Biochemist: The target is a sensor histidine kinase from Weissella cibaria, possibly just one domain of it. The binder is a nanobody.

Target sequence: MQNLHDSVTQDLIAIKLKLELLDRQFNVPPATQQSIAALLDFTQHSVDKARQQISDMKTDVAKTSYHSVDIISDIVERFVLEYQISINTAIDDVSLSHHLGVNLSSILNELLTNVVRHANSPSAVVLFKRSAYGYDLSVIDFGVGMTVTSPKDGHYGMQGVLDRVKGLNGRITINTDANEGTTVSISLPKGVFE

Starting nanobody: QVQLVESGGGLVQAGGSLRLSCAASGRTSSIKSMGWFRQAQGKEREFVATILLSIDLKYYTNSVKGRFTISRDDATNTVYLQMNSLKPEDTAIYYCAALVGETEMISTPREDYNYWGQGTQVTVSS

Backbone model:
Amino acid sequence: MQNLHDSVTQDLIAIKLKLELLDRQFNVPPATQQSIAALLDFTQHSVDKARQQISDMKTDVAKTSYHSVDIISDIVERFVLEYQISINTAIDDVSLSHHLGVNLSSILNELLTNVVRHANSPSAVVLFKRSAYGYDLSVIDFGVGMTVTSPKDGHYGMQGVLDRVKGLNGRITINTDANEGTTVSISLPKGVFE
Amino acid sequence: QVQLVESGGGLVQAGGSLRLSCAASGRTSSIKSMGWFRQAQGKEREFVATILLSIDLKYYTNSVKGRFTISRDDATNTVYLQMNSLKPEDTAIYYCAALVGETEMISTPREDYNYWGQGTQVTVSS
């Protein structure tokens, strides 16, 4: 059953990528470009629906361990395909509890959502590296940076990230300059990995 | 090398408001975050609110969200805690704290804060 769902999802992703290649051809007439955009939107909806169904199935299956490489790579791949952003990664592998895997996934999703929706950056870097303190997750973009005059609904959705980091006894470092990008680093202590 | 002085505490009835001030002096350019902690009688010092000064990123403990507002005055190196809709459970000694370092860090564990004020008593009567 899972292989059939993976095959269907892979086929939908392949169709999306082929449509994106057609859209990048410069000789395509404008009316044809609009048709390709509509097909990309429809295919994206189909991918989202398939992923939700797979996520519902994975939620029903009890898992005793997760690996950081798998969790982070899956999230990064989704963002690359959905938002056509270039993401370079360097990921140290470590076994994660279910609780830590959920929190790490939520943190990374929120940080990458900030990049694609707020940073105006064509690329990003995701690092997950062992340190003396524990492990550090870093998301680096090359966009417009965070400012003190941010919109009323906050600083790139950071409240949810801060809530989760507090719950994990972690630390947040933020380095940002206008038009030079932003680096958000989450340091998680060894104790949450044992 | 950093000195913090709190003021503005006192006695107030439930539902009332107070504004705490924390004036920083000394090597204030090295301060990256400032926060407020509180200690009720018989309890450990707990996090209330913090602000990352470089980008004005604010974070609050859940029990004070929507009632307390942290803010700053760059000209006077002063951070404020506006406390509205006060409850008897807000009764505590309130401490100002500064996080000094080389990087722009925001944090809630009290162990990450390098400098502390002497505290100001806030008492909320029912």

Where is the site?

Structural biologist: It spans helical residues, including Leu162, Asp163 and Lys166, and a strand from Arg171 to Thr176. The nanobody's CDR2 mainly meets the helices, and its CDR3 the strand. Numbering is sequential along each chain, with no antibody scheme. All structures and binding outcomes here are predicted rather than measured.

Biochemist: Substitutions are always in the nanobody, and each step is compared with the parent, the best design so far. In CDR2, Leu52 touches target Ile174, and Asp56 touches Val148. Does p.Leu52Asn + p.Asp56Leu lose or gain affinity?

Structural biologist: It is predicted to lose a great deal, and no reliable complex emerges. Polar asparagine may suit Ile174 poorly, but the substitutions' effects cannot be separated.

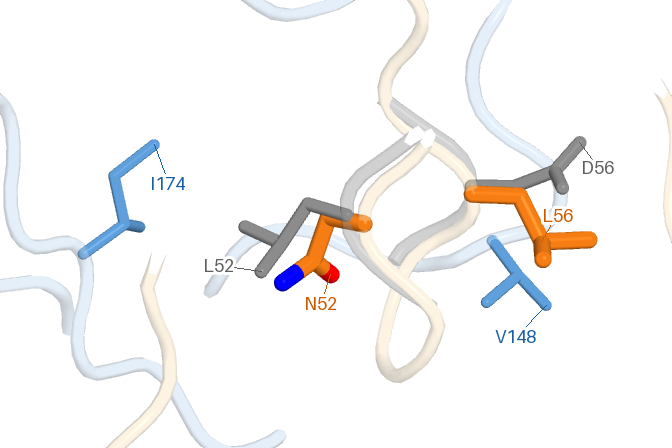
The p.Leu52Asn + p.Asp56Leu variant overlaid on the parent's pose near Val148 and Ile174, with old side chains gray, new ones orange and target residues blue. Only one of the repeated predictions is pictured each time, with dashes for its possible hydrogen bonds; the text counts only contacts that most of the models share.

Biochemist: Met105, in CDR3, lies against target Arg171. Would p.Met105Thr bind more weakly or more strongly?

Structural biologist: More strongly, the prediction says, so it becomes the parent. Thr105 hydrogen-bonds to target Thr173, and its branched side chain may suit pairing with a strand. Nanobody Thr103 now reaches Thr173 and Ile106 reaches Leu162, while Asp56 leaves Val148.

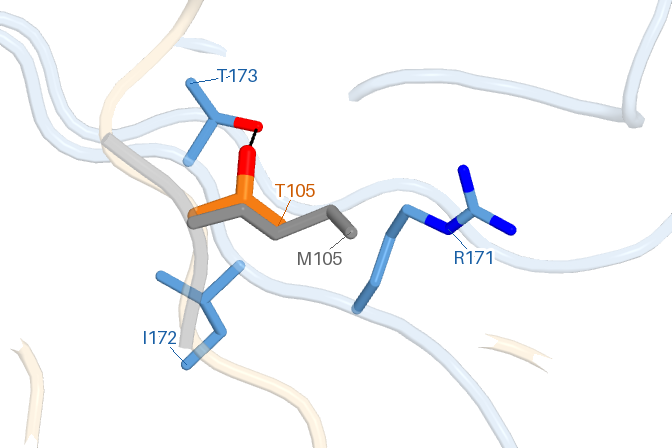
The p.Met105Thr substitution beside target Arg171, Ile172 and Thr173.

Biochemist: Leu52 meets target Ile174, and its CDR2 neighbor Leu57 meets Met158 and Leu162. Has binding improved with p.Leu52Ile + p.Leu57Phe?

Structural biologist: No, predicted binding declines sharply, with no dependable placement. Both positions stay hydrophobic, so shape may matter: isoleucine branches earlier and phenylalanine is bulkier. Either could be responsible.

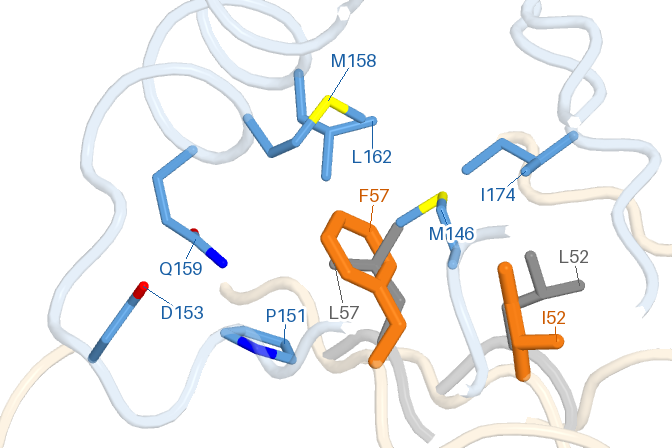
The p.Leu52Ile + p.Leu57Phe pair among target residues including Met158, Leu162 and Ile174.

Biochemist: Pro109, in CDR3, only grazes the target's loop at Asn169 and Gly170. Does p.Pro109Phe improve or worsen binding?

Structural biologist: Neither; it looks neutral in the model, and the parent stays. The ring rests against Asn169 and Arg171, but nanobody Ile106 loses Leu162, perhaps offsetting that gain.

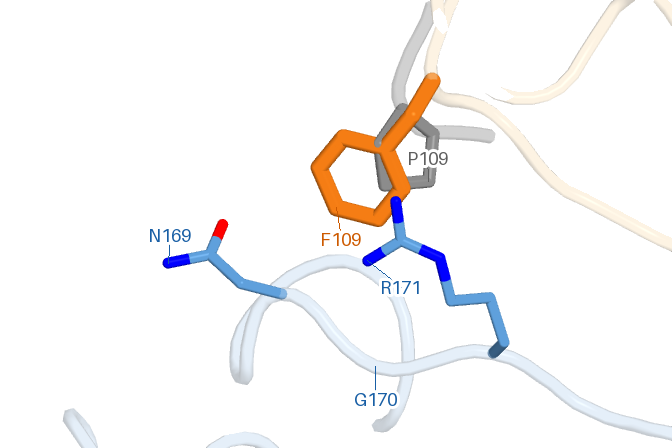
The p.Pro109Phe substitution with target Asn169, Gly170 and Arg171.

Biochemist: Thr103 touches target Thr173, while Ile106 touches Leu162 and Ile172 and pairs with the latter's backbone. With Pro109 still skimming the loop, does p.Thr103Glu + p.Ile106Leu + p.Pro109Phe lose or gain affinity?

Structural biologist: It gains predicted affinity, and all three carry forward. Glu103 stays against Thr173, Leu106 keeps the Ile172 interactions but not Leu162, and Phe109 meets Asn169 and Arg171. Nanobody Glu111 gains a salt bridge to Arg171, and Thr61 a hydrogen bond to Lys166. Phe109 alone was neutral, so the benefit presumably involves one or both of the others.

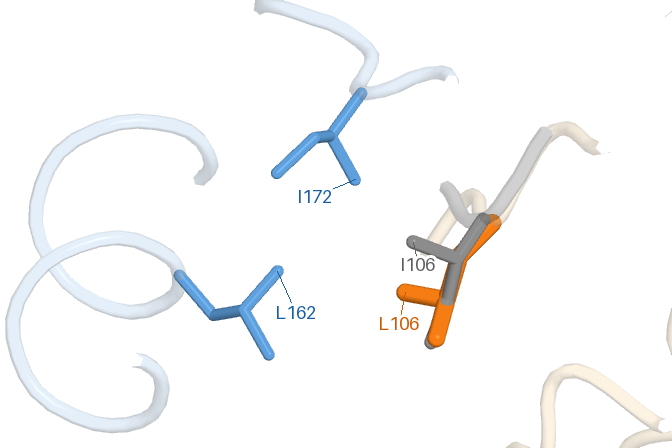
The p.Ile106Leu substitution beside target Leu162 and Ile172.

Biochemist: Thr105 hydrogen-bonds to target Thr173, whereas Asn114, also in CDR3, has no consistent contact. Would p.Thr105Met + p.Asn114Ser bind more weakly or more strongly?

Structural biologist: Much more weakly, by prediction, without a credible complex. Methionine removes the hydroxyl, which fits the earlier preference for threonine. However, the starting design docked with Met105, so Ser114 or the changed surroundings may contribute.

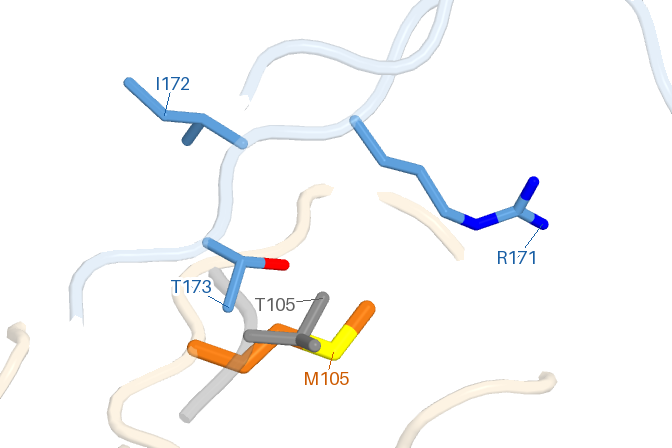
The p.Thr105Met substitution near target Arg171, Ile172 and Thr173.

Biochemist: Thr108, in CDR3, rests against target Lys166. Is binding improved with p.Thr108Val?

Structural biologist: No, computed binding falls steeply, and the nanobody finds no convincing position. Valine swaps a hydroxyl for a methyl at similar size. That hydroxyl might support this parent's loop, but the contacts do not explain so large a drop.

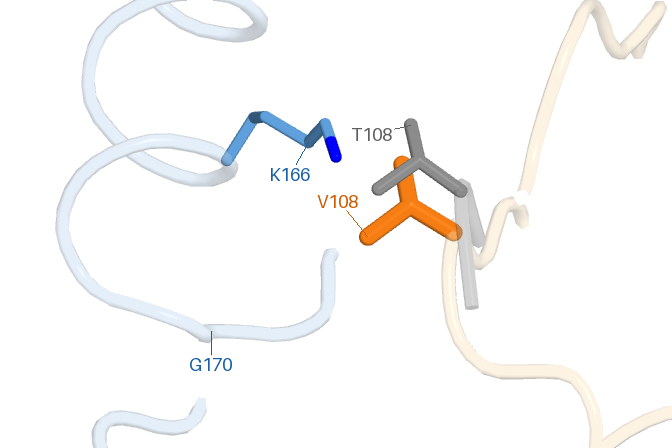
The p.Thr108Val substitution beside target Lys166 and Gly170.

Biochemist: Leu106 pairs with target Ile172, and Asp112 in CDR3 forms a salt bridge with Arg171. Does p.Leu106Ile + p.Asp112Gly improve or worsen binding?

Structural biologist: It worsens predicted binding greatly, leaving no trustworthy arrangement. Earlier parents accommodated Ile106, so I suspect Gly112, which removes a charge partner and may loosen the loop. It is not tested alone, though.

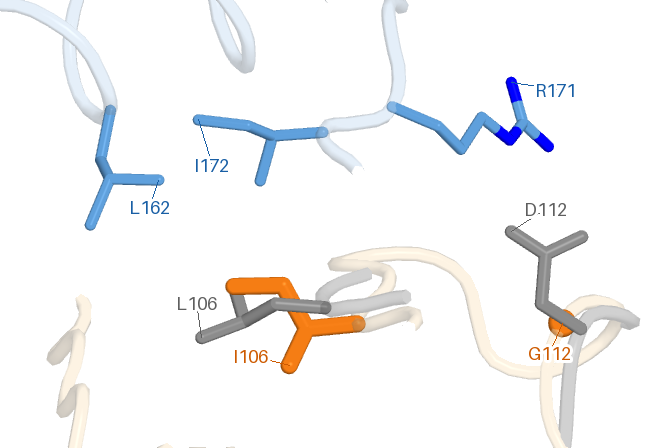
The p.Leu106Ile + p.Asp112Gly variant overlaid on the parent's pose, with target Leu162, Arg171 and Ile172.

Biochemist: Asp56 now just brushes target Pro151 and His155, and Glu104 in CDR3 pairs with the backbone of Ile174. Does p.Asp56Gly + p.Glu104Asn lose or gain affinity?

Structural biologist: It gains in the prediction and becomes the parent. Asn104 keeps the backbone pairing and adds a hydrogen bond to Asn175, while Gly56 hardly reaches His155. Nanobody Thr105 picks up Arg171, and Thr61 loses its bond to Lys166. The new amide interaction is a plausible cause, but glycine could also ease the CDR2 turn.

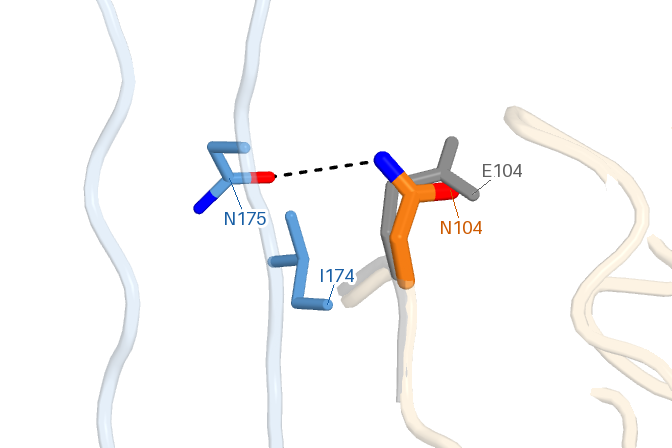
The p.Glu104Asn substitution with target Ile174 and Asn175.

Biochemist: Tyr59, in CDR2, lies across target Leu162, Asp163 and Lys166, hydrogen-bonding to Asp163. Would p.Tyr59Ser bind more weakly or more strongly?

Structural biologist: Far more weakly, the model suggests. Ser59 scarcely reaches Lys166, and nanobody Lys65 comes near that like charge. Thr105 and Glu111 also lose Arg171. Serine keeps a hydroxyl but seems too short to replace a ring spanning the helix.

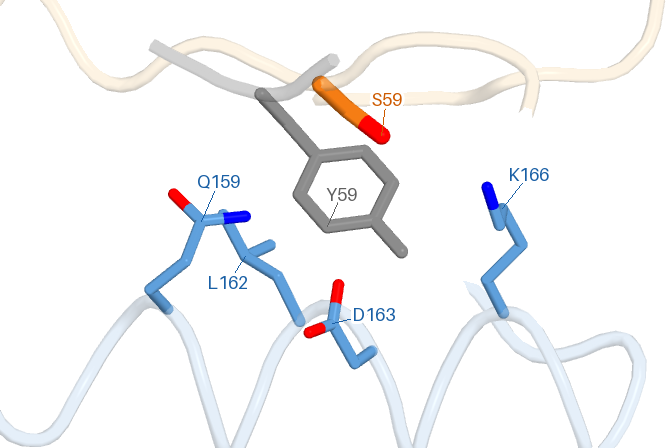
The p.Tyr59Ser substitution facing target Gln159, Leu162, Asp163 and Lys166.

Biochemist: Thr105 contacts target Arg171 and Thr173, and Leu106 pairs with Ile172 between them. Has binding improved with p.Thr105Pro + p.Leu106Pro?

Structural biologist: No, it is expected to decline severely, and no clear binding mode appears. Proline lacks a backbone NH and restricts the chain, so two together probably disrupt the strand pairing.

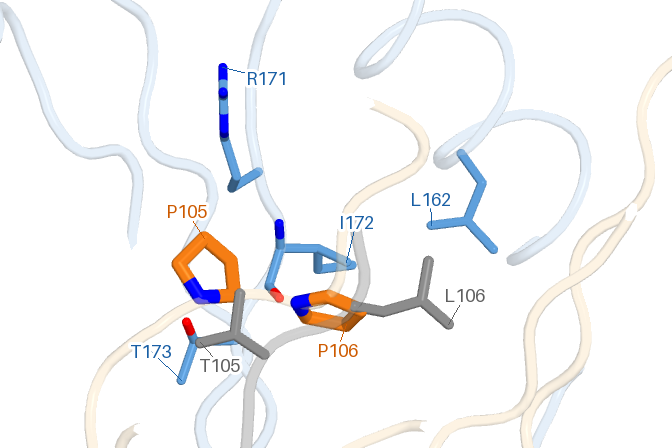
The p.Thr105Pro + p.Leu106Pro variant overlaid on the parent's pose near target Arg171, Ile172 and Thr173.

Biochemist: Tyr59 spans the helix, and both it and Thr108 touch target Lys166. Does p.Tyr59Asn + p.Thr108Gln improve or worsen binding?

Structural biologist: It worsens modelled binding considerably. Asn59 retains only Leu162, while Gln108 still touches Lys166. The nanobody's Tyr60 backbone and Asn62 gain hydrogen bonds to Lys166, but Lys65 approaches that charge, and Thr105 and Glu111 lose Arg171. The resemblance to Ser59 points to the missing tyrosine, without clearing Gln108.

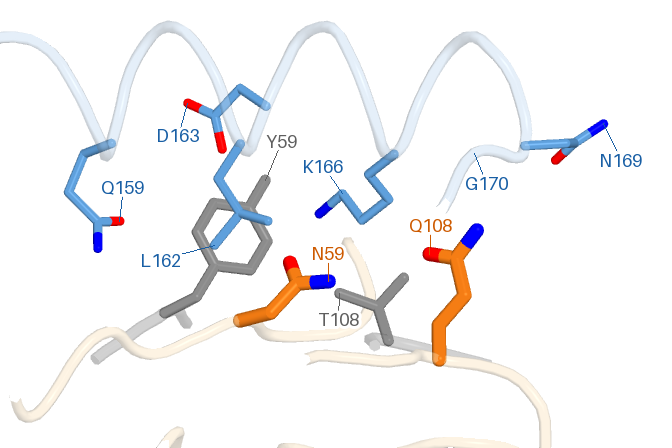
The p.Tyr59Asn + p.Thr108Gln pair near target Leu162, Asp163, Lys166 and Asn169.

Biochemist: Leu106 meets target Ile172 through both hydrophobic contact and backbone bonding. Does p.Leu106Asn lose or gain affinity?

Structural biologist: It loses heavily in the prediction, with no reliable docking. Asparagine is similar in size and can still make backbone bonds, so this position probably needs a hydrophobic side chain, as leucine and isoleucine both provide.

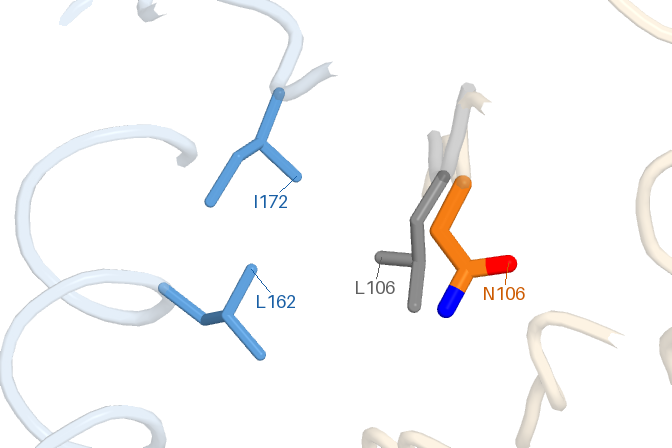
The p.Leu106Asn variant overlaid on the parent's pose beside target Leu162 and Ile172.

Biochemist: Lys58, in CDR2, makes a backbone hydrogen bond to target Gln159, and Thr108 touches Lys166. Would p.Lys58Pro + p.Thr108Val bind more weakly or more strongly?

Structural biologist: Probably neither; the predictions are roughly equal, so the parent stays. Pro58 keeps that bond and touches Pro151, and Val108 keeps Lys166. Nanobody Ile55 and Leu57 gain Val148, though Leu57 loses His155. Valine's earlier penalty evidently depends on context: Pro58 or the newer parent may compensate.

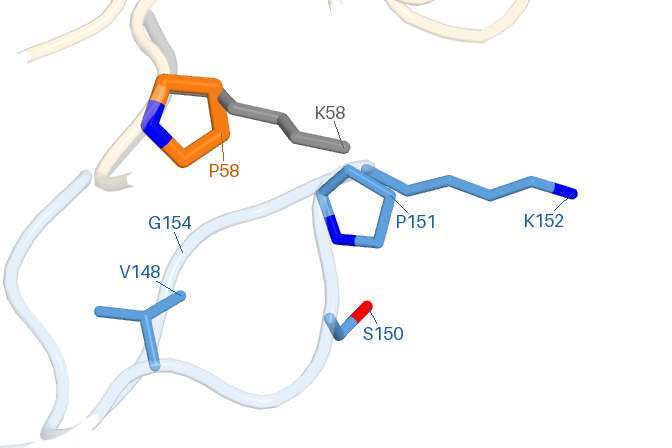
The p.Lys58Pro substitution near target Val148, Ser150, Pro151, Lys152 and Gly154.

Biochemist: Leu52 still sits against target Ile174. Is binding improved with p.Leu52Phe?

Structural biologist: No, predicted binding declines. Phe52 still touches Ile174, but nanobody Thr105 loses Arg171. The larger ring may shift the fit slightly, and all the replacements here are consistent with a preference for leucine's shape.

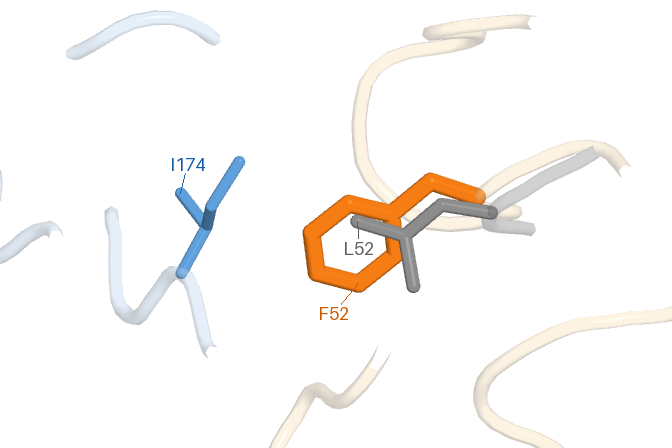
The p.Leu52Phe substitution beside target Ile174.

Biochemist: Asn104 bonds to the backbone of target Ile174 and to Asn175. Does p.Asn104Leu improve or worsen binding?

Structural biologist: It worsens computed binding markedly. Leu104 keeps the backbone pairing and leans on Ile174, but the Asn175 bond disappears. Nanobody Leu52 loses Ile174 and Thr105 loses Arg171, despite added contacts from Leu106 to Leu162 and Asp112 to Arg171. Leucine may displace Leu52 while sacrificing a useful polar interaction.

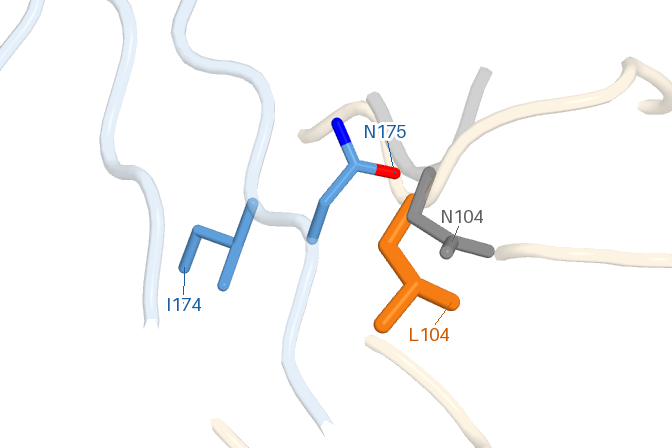
The p.Asn104Leu substitution with target Ile174 and Asn175.

Biochemist: Which design is best overall?

Structural biologist: The one carrying p.Asp56Gly + p.Thr103Glu + p.Glu104Asn + p.Met105Thr + p.Ile106Leu + p.Pro109Phe. It is predicted to bind far better than the start, with a confidently modelled interface.

Final nanobody: QVQLVESGGGLVQAGGSLRLSCAASGRTSSIKSMGWFRQAQGKEREFVATILLSIGLKYYTNSVKGRFTISRDDATNTVYLQMNSLKPEDTAIYYCAALVGEENTLSTFREDYNYWGQGTQVTVSS

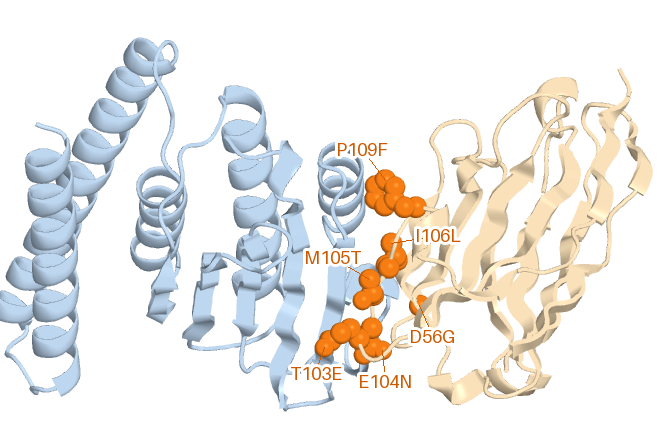
The whole final complex, with the target pale blue, the nanobody pale orange and side chains that differ from the start as orange spheres.

Biochemist: What does this target want from a binder?

Structural biologist: The predictions favor a CDR3 whose backbone pairs with target Ile172 and Ile174. Its side chains should be polar at 104 and 105, with asparagine for Asn175 and threonine for Thr173, and aliphatic at 106 for Ile172. Acidic Glu111 and Asp112 complement Arg171.

In CDR2, they favor Tyr59 across the helix, with framework Lys65 also engaging Asp163. Leu52 suits Ile174, and Leu57 suits Met158 and Leu162, though the latter is never varied alone. Positions 58 and 109 look more permissive, and 108 depends on context.

They argue against shrinking Tyr59, enlarging Leu52, placing leucine at 104 or asparagine at 106, and putting prolines in the pairing segment.